# A minibinder for the strands and loops of an acyltransferase

A tyrosine sits among isoleucines and a valine on the strands of this site, with polar loops and a few charged side chains around it. The target is acyl-ACP--UDP-N-acetylglucosamine O-acyltransferase from Alphaproteobacteria, and the binder was a 72-residue minibinder. All structures and binding effects described here came from prediction, and none was measured in a laboratory.

Target sequence: MHPTSIVHDGALIGNDVSIGAYSIIGPNVILGDGITIHPHVVISGHTSIGKDSNIYSFASIGFPPQDLKHSDDITYLVIGERCLIRENVTIHSGTITGNSITKIGNDCFFMVSAHIAHDCIIGNNVVLINQATLAGHTEIGDYAIIGGLSALHQHVRIGKHAFVAGMTGVEQDLIPFGIAKGVLRRCQLSGLNLIGLKRRDFSKETISLLRACYKTIFNGHNSEIIDRTKMVLNEYPNVAEVSDLANFILDKPNRNLCLPSDKNIIK

Starting binder: MSQADIIEALVKRAIEHAEKNGTGGKTAKNFMKALKKTLSPEDRAKIIELLRELEKKGDFPEIAREMLKIFE

The predicted pose of the binder on its target:
């Protein structure tokens, strides 16, 4: 054990465990044999980690669920054997209202900055690629791979041997052996953030006007977007929000504008 | 410490927590349900054997019996 590490009384530490500098092991933690803890790791809560697992710096393991309604009730995190947990991975314990446990099987590989929320049930040989994000109550079958920057909605099930492509949001259960993709298209403009505008107290009149301008700019087809944007600016010269929209489009630049899909374009 | 030894320690702690805390019984039940769902047949058998020993010789036999029902 490095001299700067802190292993709280009550922790159960197996044989041949290595704990790096400035790492902290909480009093209710159980570490199996042969585990390597790199520097600056925090393992807290009622957490166990199986033998020969390897936890890299700045991993944060066993803290409570993020839910603001969560009490101080005891819930669990159980991680299996031979797991590889890379830098900045976060793994949370369960909720009383859910499974009271987050459970991870053997031989898993969690790459940099992956997140495993409360009450997840993860099988064996699962790979979470960089910044893969599992919402609460998700289930991942054995040998599944979750691509980088992909996210699972709460309660989603991923079947065994399934593959989720990178940058994919999964809202529905993925069958075993299946592939989910949501990034094969260019990034698409999906309308105005009407909920956000209402939440920030934009008037109904302003929101209605922005919707009309959006339709003129993006749903037209007898001129260029730039020309239609100039028309909108000229028609509403004294409306700040219209000027903000139009001048953004007109000011620039080295990059193309994010555009709606063809399905959203009126012919 | 094997995975079975770790799970044994956690099971014992969960039973103690269930005795001492108002929500601990629900937590221990949920924990056992999750273990049943995810453990190998070999590890499941070890946990069943542990729960039978705890029912017979442990400090909290009624709680051990409730947990054992989950695996039956």
């Amino acid at each position: 054990m490095h001299p700067t590490s802190i292993v709280h009384d009550g922790a159960l530490i197996g044989n041949d465990v290595s704990i790096g500098a400035y790492s902290i092991i909480g009093p209710n933690v159980i570490l199996g044999d042969g585990i390597t803890i790199h520097p600056h790791v925090v393992i807290s809560g009622h957490t166990s980690i199986g033998k020969d697992s390897n936890i890299y710096s700045f991993a944060s393991i066993g803290f409570p669920p993020q839910d603001l309604k969560h009490s101080d009730d005891i819930t669990y995190l159980v991680i299996g054997e031979r797991c590889l947990i890379r830098e900045n991975v976060t793994i949370h314990s369960g909720t009383i209202t859910g499974n009271s446990i987050t459970k991870i099987g053997n031989d898993c590989f969690f790459m940099v900055s992956a997140h495993i929320a409360h009450d997840c049930i993860i099988g064996n040989n699962v790979v979470l690629i960089n910044q893969a994000t599992l919402a609460g109550h998700t289930e991942i079958g054995d040998y599944a791979i979750i691509g980088g920057l992909s996210a699972l909605h709460q309660h989603v099930r991923i079947g065994k041997h399934a593959f989720v492509a990178g940058m994919t949001g999964v809202e529905q259960d993925l069958i075993p052996f299946g592939i989910a993709k949501g990034v094969l298209r260019r990034c698409q403009l999906s309308g105005l953030n009407l909920i956000g505008l209402k939440r920030r107290d934009f008037s109904k009149e302003t929101i209605s006007l922005l919707r009309a301008c959006y339709k003129t700019i993006f749903n037209g087809h007898n001129s260029e977007i730039i020309d239609r944007t100039k028309m909108v600016l000229n028609e509403y010269p004294n409306v700040a929000e219209v000027s903000d929209l139009a001048n953004f489009i007109l000011d620039k630049p080295n990059r193309n504008l994010c555009l709606p899909s063809d399905k959203n374009i009126i012919k | 410490m094997s995975q079975a030894d770790i799970i044994e320690a956690l099971v014992k702690r969960a039973i103690e927590h269930a005795e001492k805390n108002g929500t601990g019984g629900k937590t221990a039940k949920n924990f056992m349900k999750a273990l049943k769902k995810t453990l190998s047949p070999e590890d499941r058998a070890k946990i069943i054997e542990l729960l039978r020993e705890l029912e017979k010789k442990g400090d909290f036999p009624e709680i051990a019996r409730e947990m054992l029902k989950i695996f039956e």

Each variant was built on and compared with the baseline, the best design up to that point. Mutations were always in the binder.

## The two contacting helices

Arginine 13 to glutamate was predicted to be very harmful. From helix 1, Arg13 had hydrogen-bonded to the backbone of target Gly10 and Asn28 and rested against target Ile30. The variant had no reliable bound structure. Glutamate is shorter and cannot donate hydrogen bonds to backbone carbonyls, which may explain the loss.

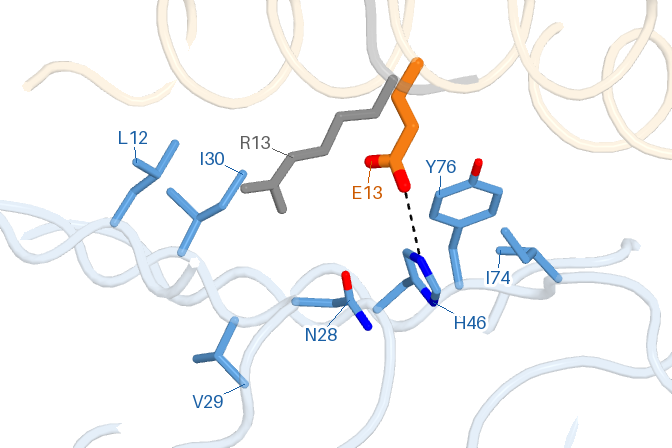
Arginine 13 to glutamate near target Asn28 and Ile30, with the old side chain gray, the new one orange and target residues blue. Here and below, any dashes link polar atoms that lie close in one sampled model; the text counts only contacts that most of the models share.

Glutamine 3 to asparagine, threonine 27 to aspartate and phenylalanine 31 to aspartate together greatly reduced predicted binding. Gln3 had only grazed the target. On helix 2, Thr27 had bonded to the backbone of target Ile74 and touched Tyr76 and Ile96, while Phe31 had covered target Tyr76 and Ile101. The model could not place this variant with confidence, plausibly because carboxylates are costly to bury against nonpolar surface.

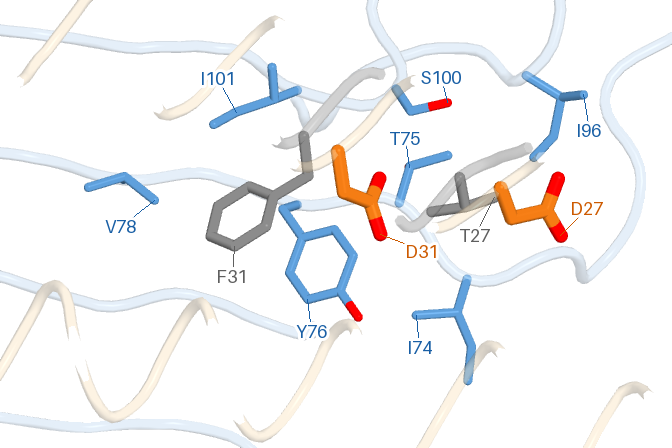
Phenylalanine 31 and threonine 27 to aspartate, laid onto the earlier pose near target Tyr76, Ile96 and Ile101.

Isoleucine 6 to serine, asparagine 30 to lysine and leucine 35 to glutamine had a strongly negative predicted effect. Ile6 had leaned on target Ile30, binder Asn30 had hydrogen-bonded to target Ser100, and Leu35 had made no lasting target contact. No dependable pose emerged. Removing two hydrophobic side chains may have weakened the interface or the binder's own fold.

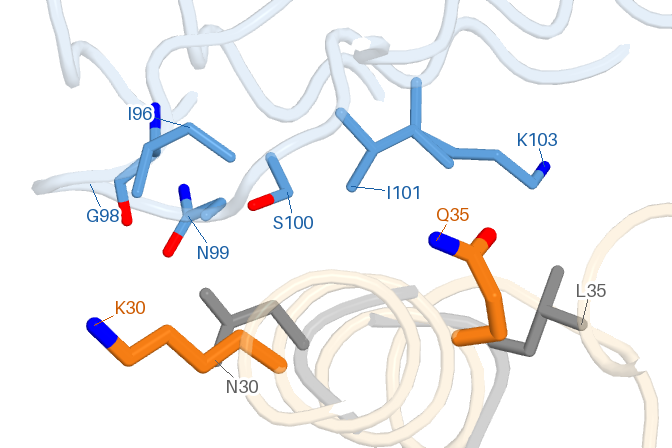
Asparagine 30 to lysine and leucine 35 to glutamine, laid onto the earlier pose near target Ser100 and Lys103.

## The edges of the site

Glutamine 3 to tyrosine was predicted to bind worse. Gln3 had brushed target Gly50 and the stretch from Val78 to Glu81, and the ring only skimmed target Glu81 and Lys103. Such faint contacts did not explain the decline.

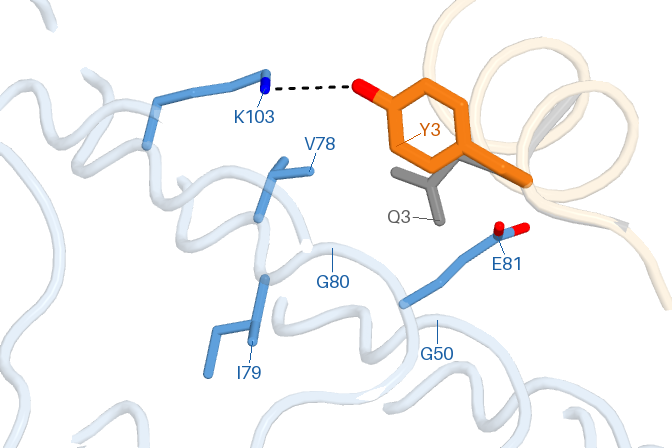
Glutamine 3 to tyrosine near target Glu81 and Lys103.

Asparagine 30 to isoleucine was expected to hurt. The new side chain lay against target Asn99 and Ser100 but could not keep the hydrogen bond to Ser100. Binder Thr23, Lys26 and Thr27 also lost links to target Asp73, Ile96 and Ile74, respectively. The polar loop seemed to suit a hydrogen-bonding partner that helped seat helix 2.

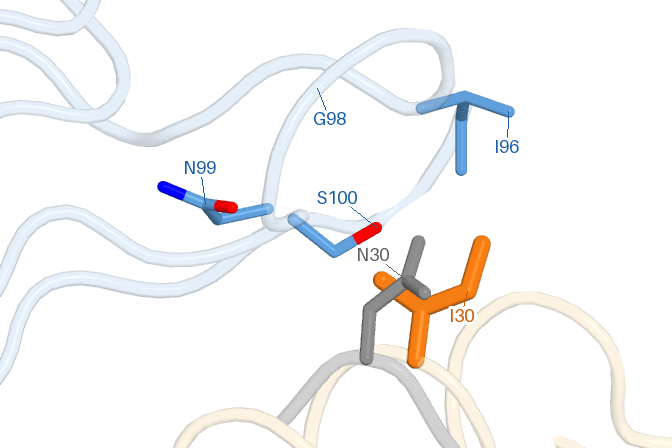
Asparagine 30 to isoleucine beside target Asn99 and Ser100.

## The hydrophobic strands and their neighboring loops

With isoleucine 6 to arginine, leucine 10 to valine and lysine 26 to arginine, predicted binding was sharply reduced. Ile6 and Leu10 had shared target Ile30, with Leu10 also reaching Ser48 and Tyr76, and Lys26 had lain along target Ile96. The variant's placement was uncertain. Adding a charge and shortening a side chain at the same nonpolar patch was a plausible cause.

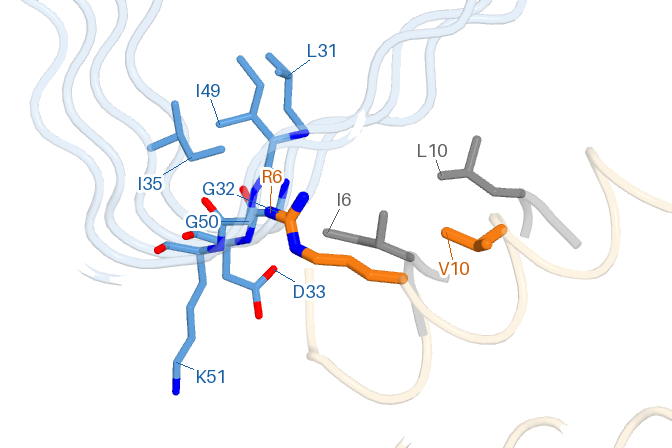
Isoleucine 6 to arginine and leucine 10 to valine, laid onto the earlier pose near target Leu31, Asp33 and Ile49.

Leucine 10 to isoleucine, threonine 23 to lysine and asparagine 30 to lysine left predicted binding essentially unchanged, and the baseline stayed. Ile10 kept only target Ser48, and Lys23 gave up the bond to target Asp73. Binder Lys26 and Thr27 lost contacts too. In possible compensation, Lys30 traded target Ser100 for a hydrogen bond to the Ile96 backbone, and binder Met1 reached target Leu12. Lysine at position 30 was therefore tolerable in this combination.

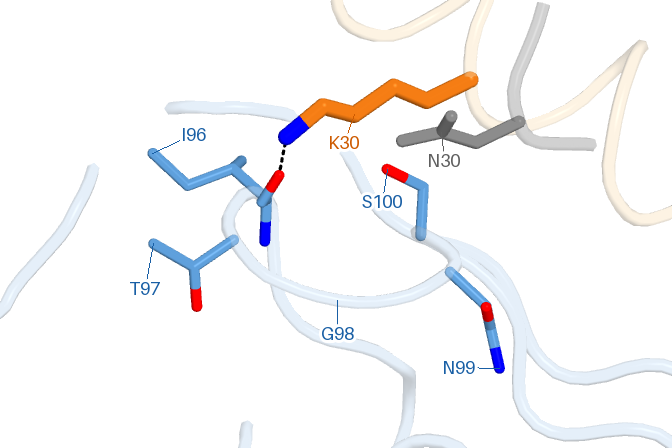
Asparagine 30 to lysine beside the target loop from Ile96 to Ser100.

Alanine 34 to valine was predicted to be very helpful and became the baseline. On helix 2, alanine had touched only target Ile101, whereas valine also reached Asn99, Lys103 and Ile121. Its branched side chain apparently filled a hollow that a methyl group had left open. Binder Leu35 settled against target Lys103, although Arg13 lost its bond to target Gly10.

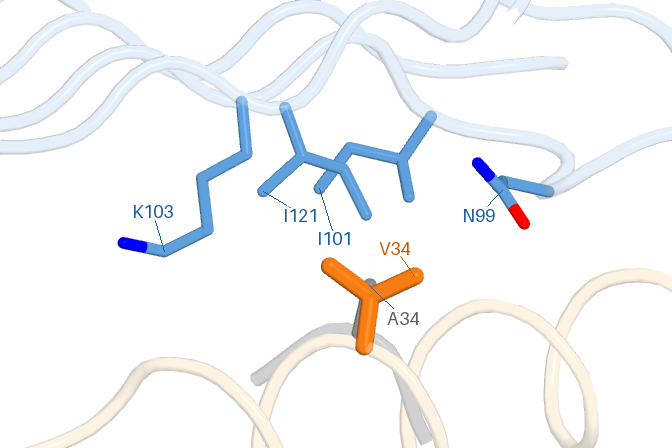
Alanine 34 to valine among target Asn99, Ile101, Lys103 and Ile121.

## The polar rim

Arginine 13 to glutamine was predicted to be harmful. The hydrogen bond to the target Asn28 backbone disappeared, and Gln13 made only glancing contact with target Ile30, His46 and Tyr76. Since this neutral replacement also cost something, arginine's reach probably mattered.

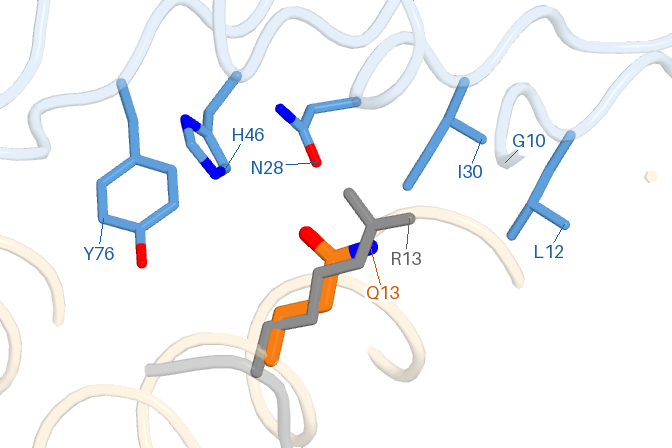
Arginine 13 to glutamine near target Asn28, Ile30 and His46.

The predicted effect of lysine 26 to methionine, threonine 27 to glutamate and lysine 37 to glutamate was negative. Met26 let go of target Ile96, and Glu27 touched that residue in place of target Tyr76 and Ser100. The charge reversal at position 37 removed a salt bridge with target Glu139. Any of these changes could have contributed.

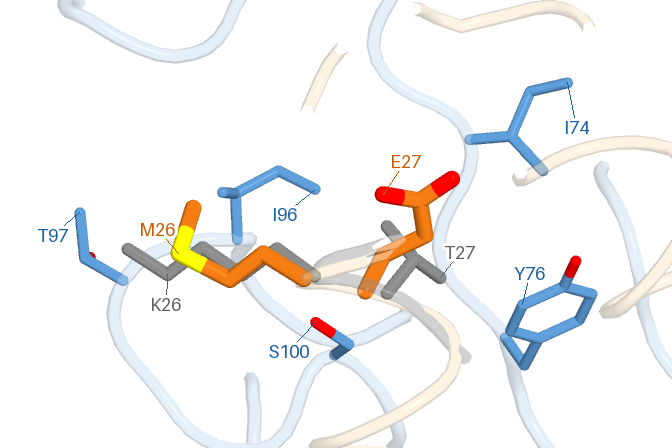
Threonine 27 to glutamate and lysine 26 to methionine near target Tyr76 and Ile96.

Arginine 13 to glutamine, glycine 24 to glutamine and glutamate 72 to glutamine were together predicted to be harmless, with no gain to carry forward. Gln13 again lost the bond to target Asn28. Where Gly24 had made no steady contact, Gln24 lay against target Ile74 and hydrogen-bonded to its backbone. Position 72 stayed clear of the target, so Gln24 was the likelier source of compensation.

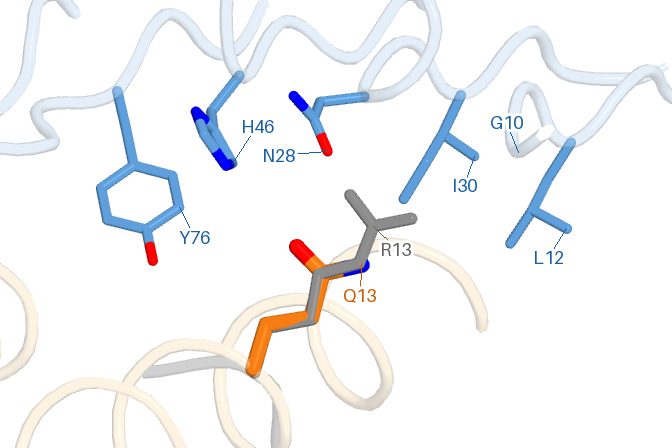
Arginine 13 to glutamine with target Asn28, Ile30 and Tyr76.

Threonine 23 to arginine, glycine 24 to glutamine and lysine 26 to valine improved predicted binding, and all were carried forward. Thr23 had scarcely reached target Asp73 in the baseline, but Arg23 formed a salt bridge with it. Gln24 again engaged target Ile74, Val26 kept the contact with target Ile96, and binder Ala14 met target Tyr76. The new polar links probably secured this end of helix 2, though neither was tested alone.

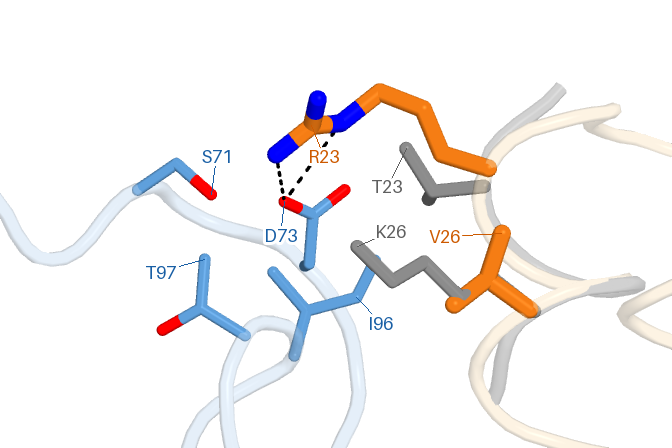
Threonine 23 to arginine and lysine 26 to valine near target Asp73 and Ile96.

## Around target Tyr76

Arginine 23 to lysine, glutamine 24 to isoleucine and phenylalanine 31 to tyrosine were predicted to bind much worse. Lys23 and Ile24 lost hold of target Asp73 and Ile74, while Tyr31 kept phenylalanine's partners, target Tyr76 and Ile101. Binder Leu10 and Ala14 slipped off that Tyr76, and Gln3 lost a backbone hydrogen bond with target Glu81. The missing loop contacts were the most evident explanation, though the added hydroxyl may have contributed.

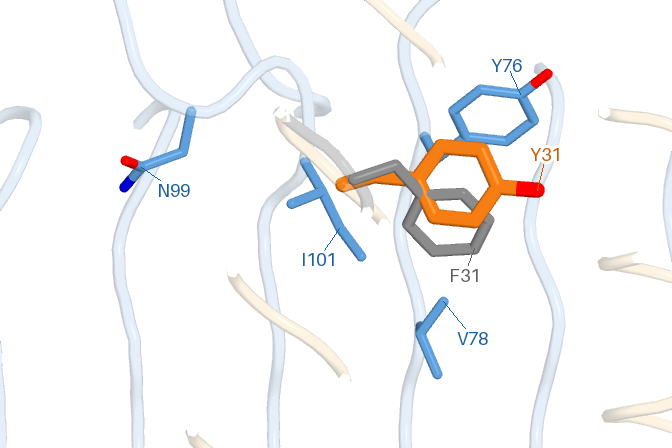
Phenylalanine 31 to tyrosine near target Tyr76 and Ile101.

Isoleucine 6 to methionine, arginine 13 to threonine and asparagine 30 to isoleucine were expected to hurt badly. Met6 extended beyond target Ile30 to Gly32, Ile49 and Gly50. However, Thr13 lost the bond to target Asn28, and binder Ile30 lacked asparagine's bonds to target Ile96, Gly98 and Ser100. Binder Met1, Gln3 and Leu10 also shed contacts. These losses apparently outweighed any benefit from methionine.

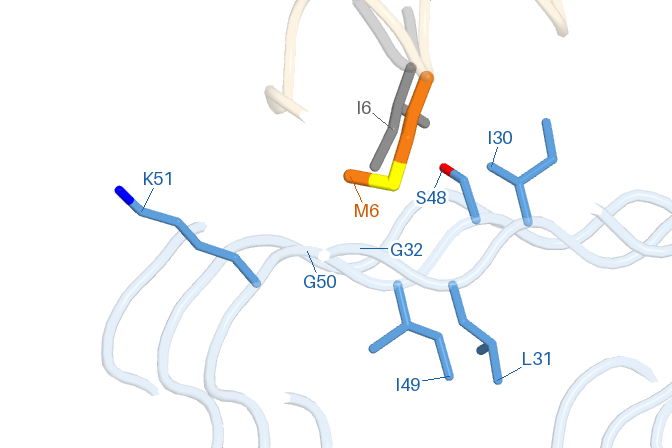
Isoleucine 6 to methionine near target Ile30, Gly32, Ile49 and Gly50.

Threonine 27 to valine, phenylalanine 31 to glycine and leucine 35 to phenylalanine were predicted to bind better and became the baseline. Val27 gave up a hydrogen bond to target Ile74 but added Ile96 to its contacts with Tyr76 and Ser100. Gly31 hardly met the target, while Phe35 covered target Ile101 as well as Lys103. Binder Met1 gained a backbone-to-backbone bond with target Asp33, and Gln3, Ala14 and Val26 lost contacts. Removing the ring at position 31 may have made room for the one at 35, but no variant separated these mutations.

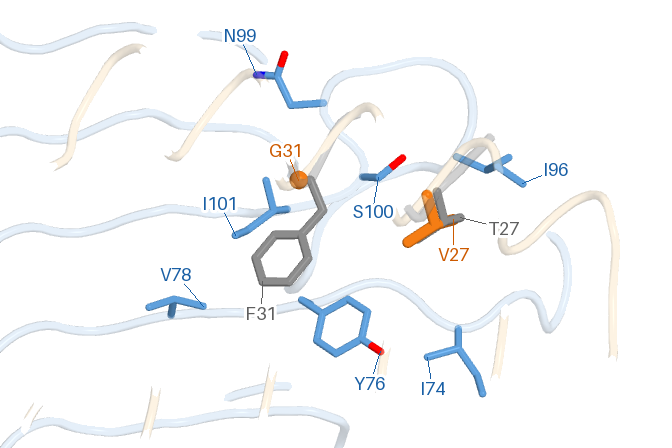
Threonine 27 to valine and phenylalanine 31 to glycine near target Tyr76, Ile96 and Ile101.

## The resulting interface

That variant was the best overall, with a confidently modelled interface and much better predicted binding than the start. It carried Arg23, Gln24, Val26, Val27, Gly31, Val34 and Phe35.

Final binder: MSQADIIEALVKRAIEHAEKNGRQGVVAKNGMKVFKKTLSPEDRAKIIELLRELEKKGDFPEIAREMLKIFE

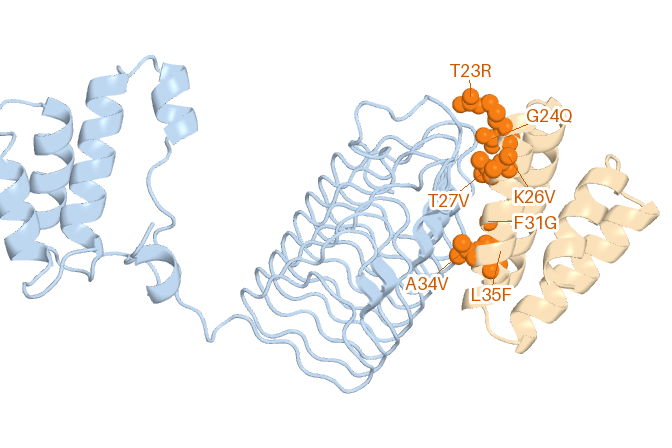
The final complex, with the target pale blue, the binder pale orange and side chains that differ from the start as orange spheres.

The predictions favored nonpolar side chains over the strands. The clearest case was valine at binder position 34, against target Ile101 and Ile121. Binder Ile6 and Leu10 covered target Ile30, while Val27 by target Tyr76 and Phe35 by target Ile101 were favored as a set with Gly31.

Around that patch, the predictions favored polar partners. Single mutations supported binder Arg13 for the target Asn28 backbone and binder Asn30 for the target Ser100 loop. Combined mutations supported binder Arg23 for target Asp73, Gln24 for the target Ile74 backbone and Lys37 for target Glu139.

The changes to avoid, by these predictions, were shorter side chains at binder position 13, isoleucine at 30 and tyrosine at 3. Acids at 27 or 31 and polar or charged residues at 6 also looked unfavorable, although they were seen only alongside other mutations.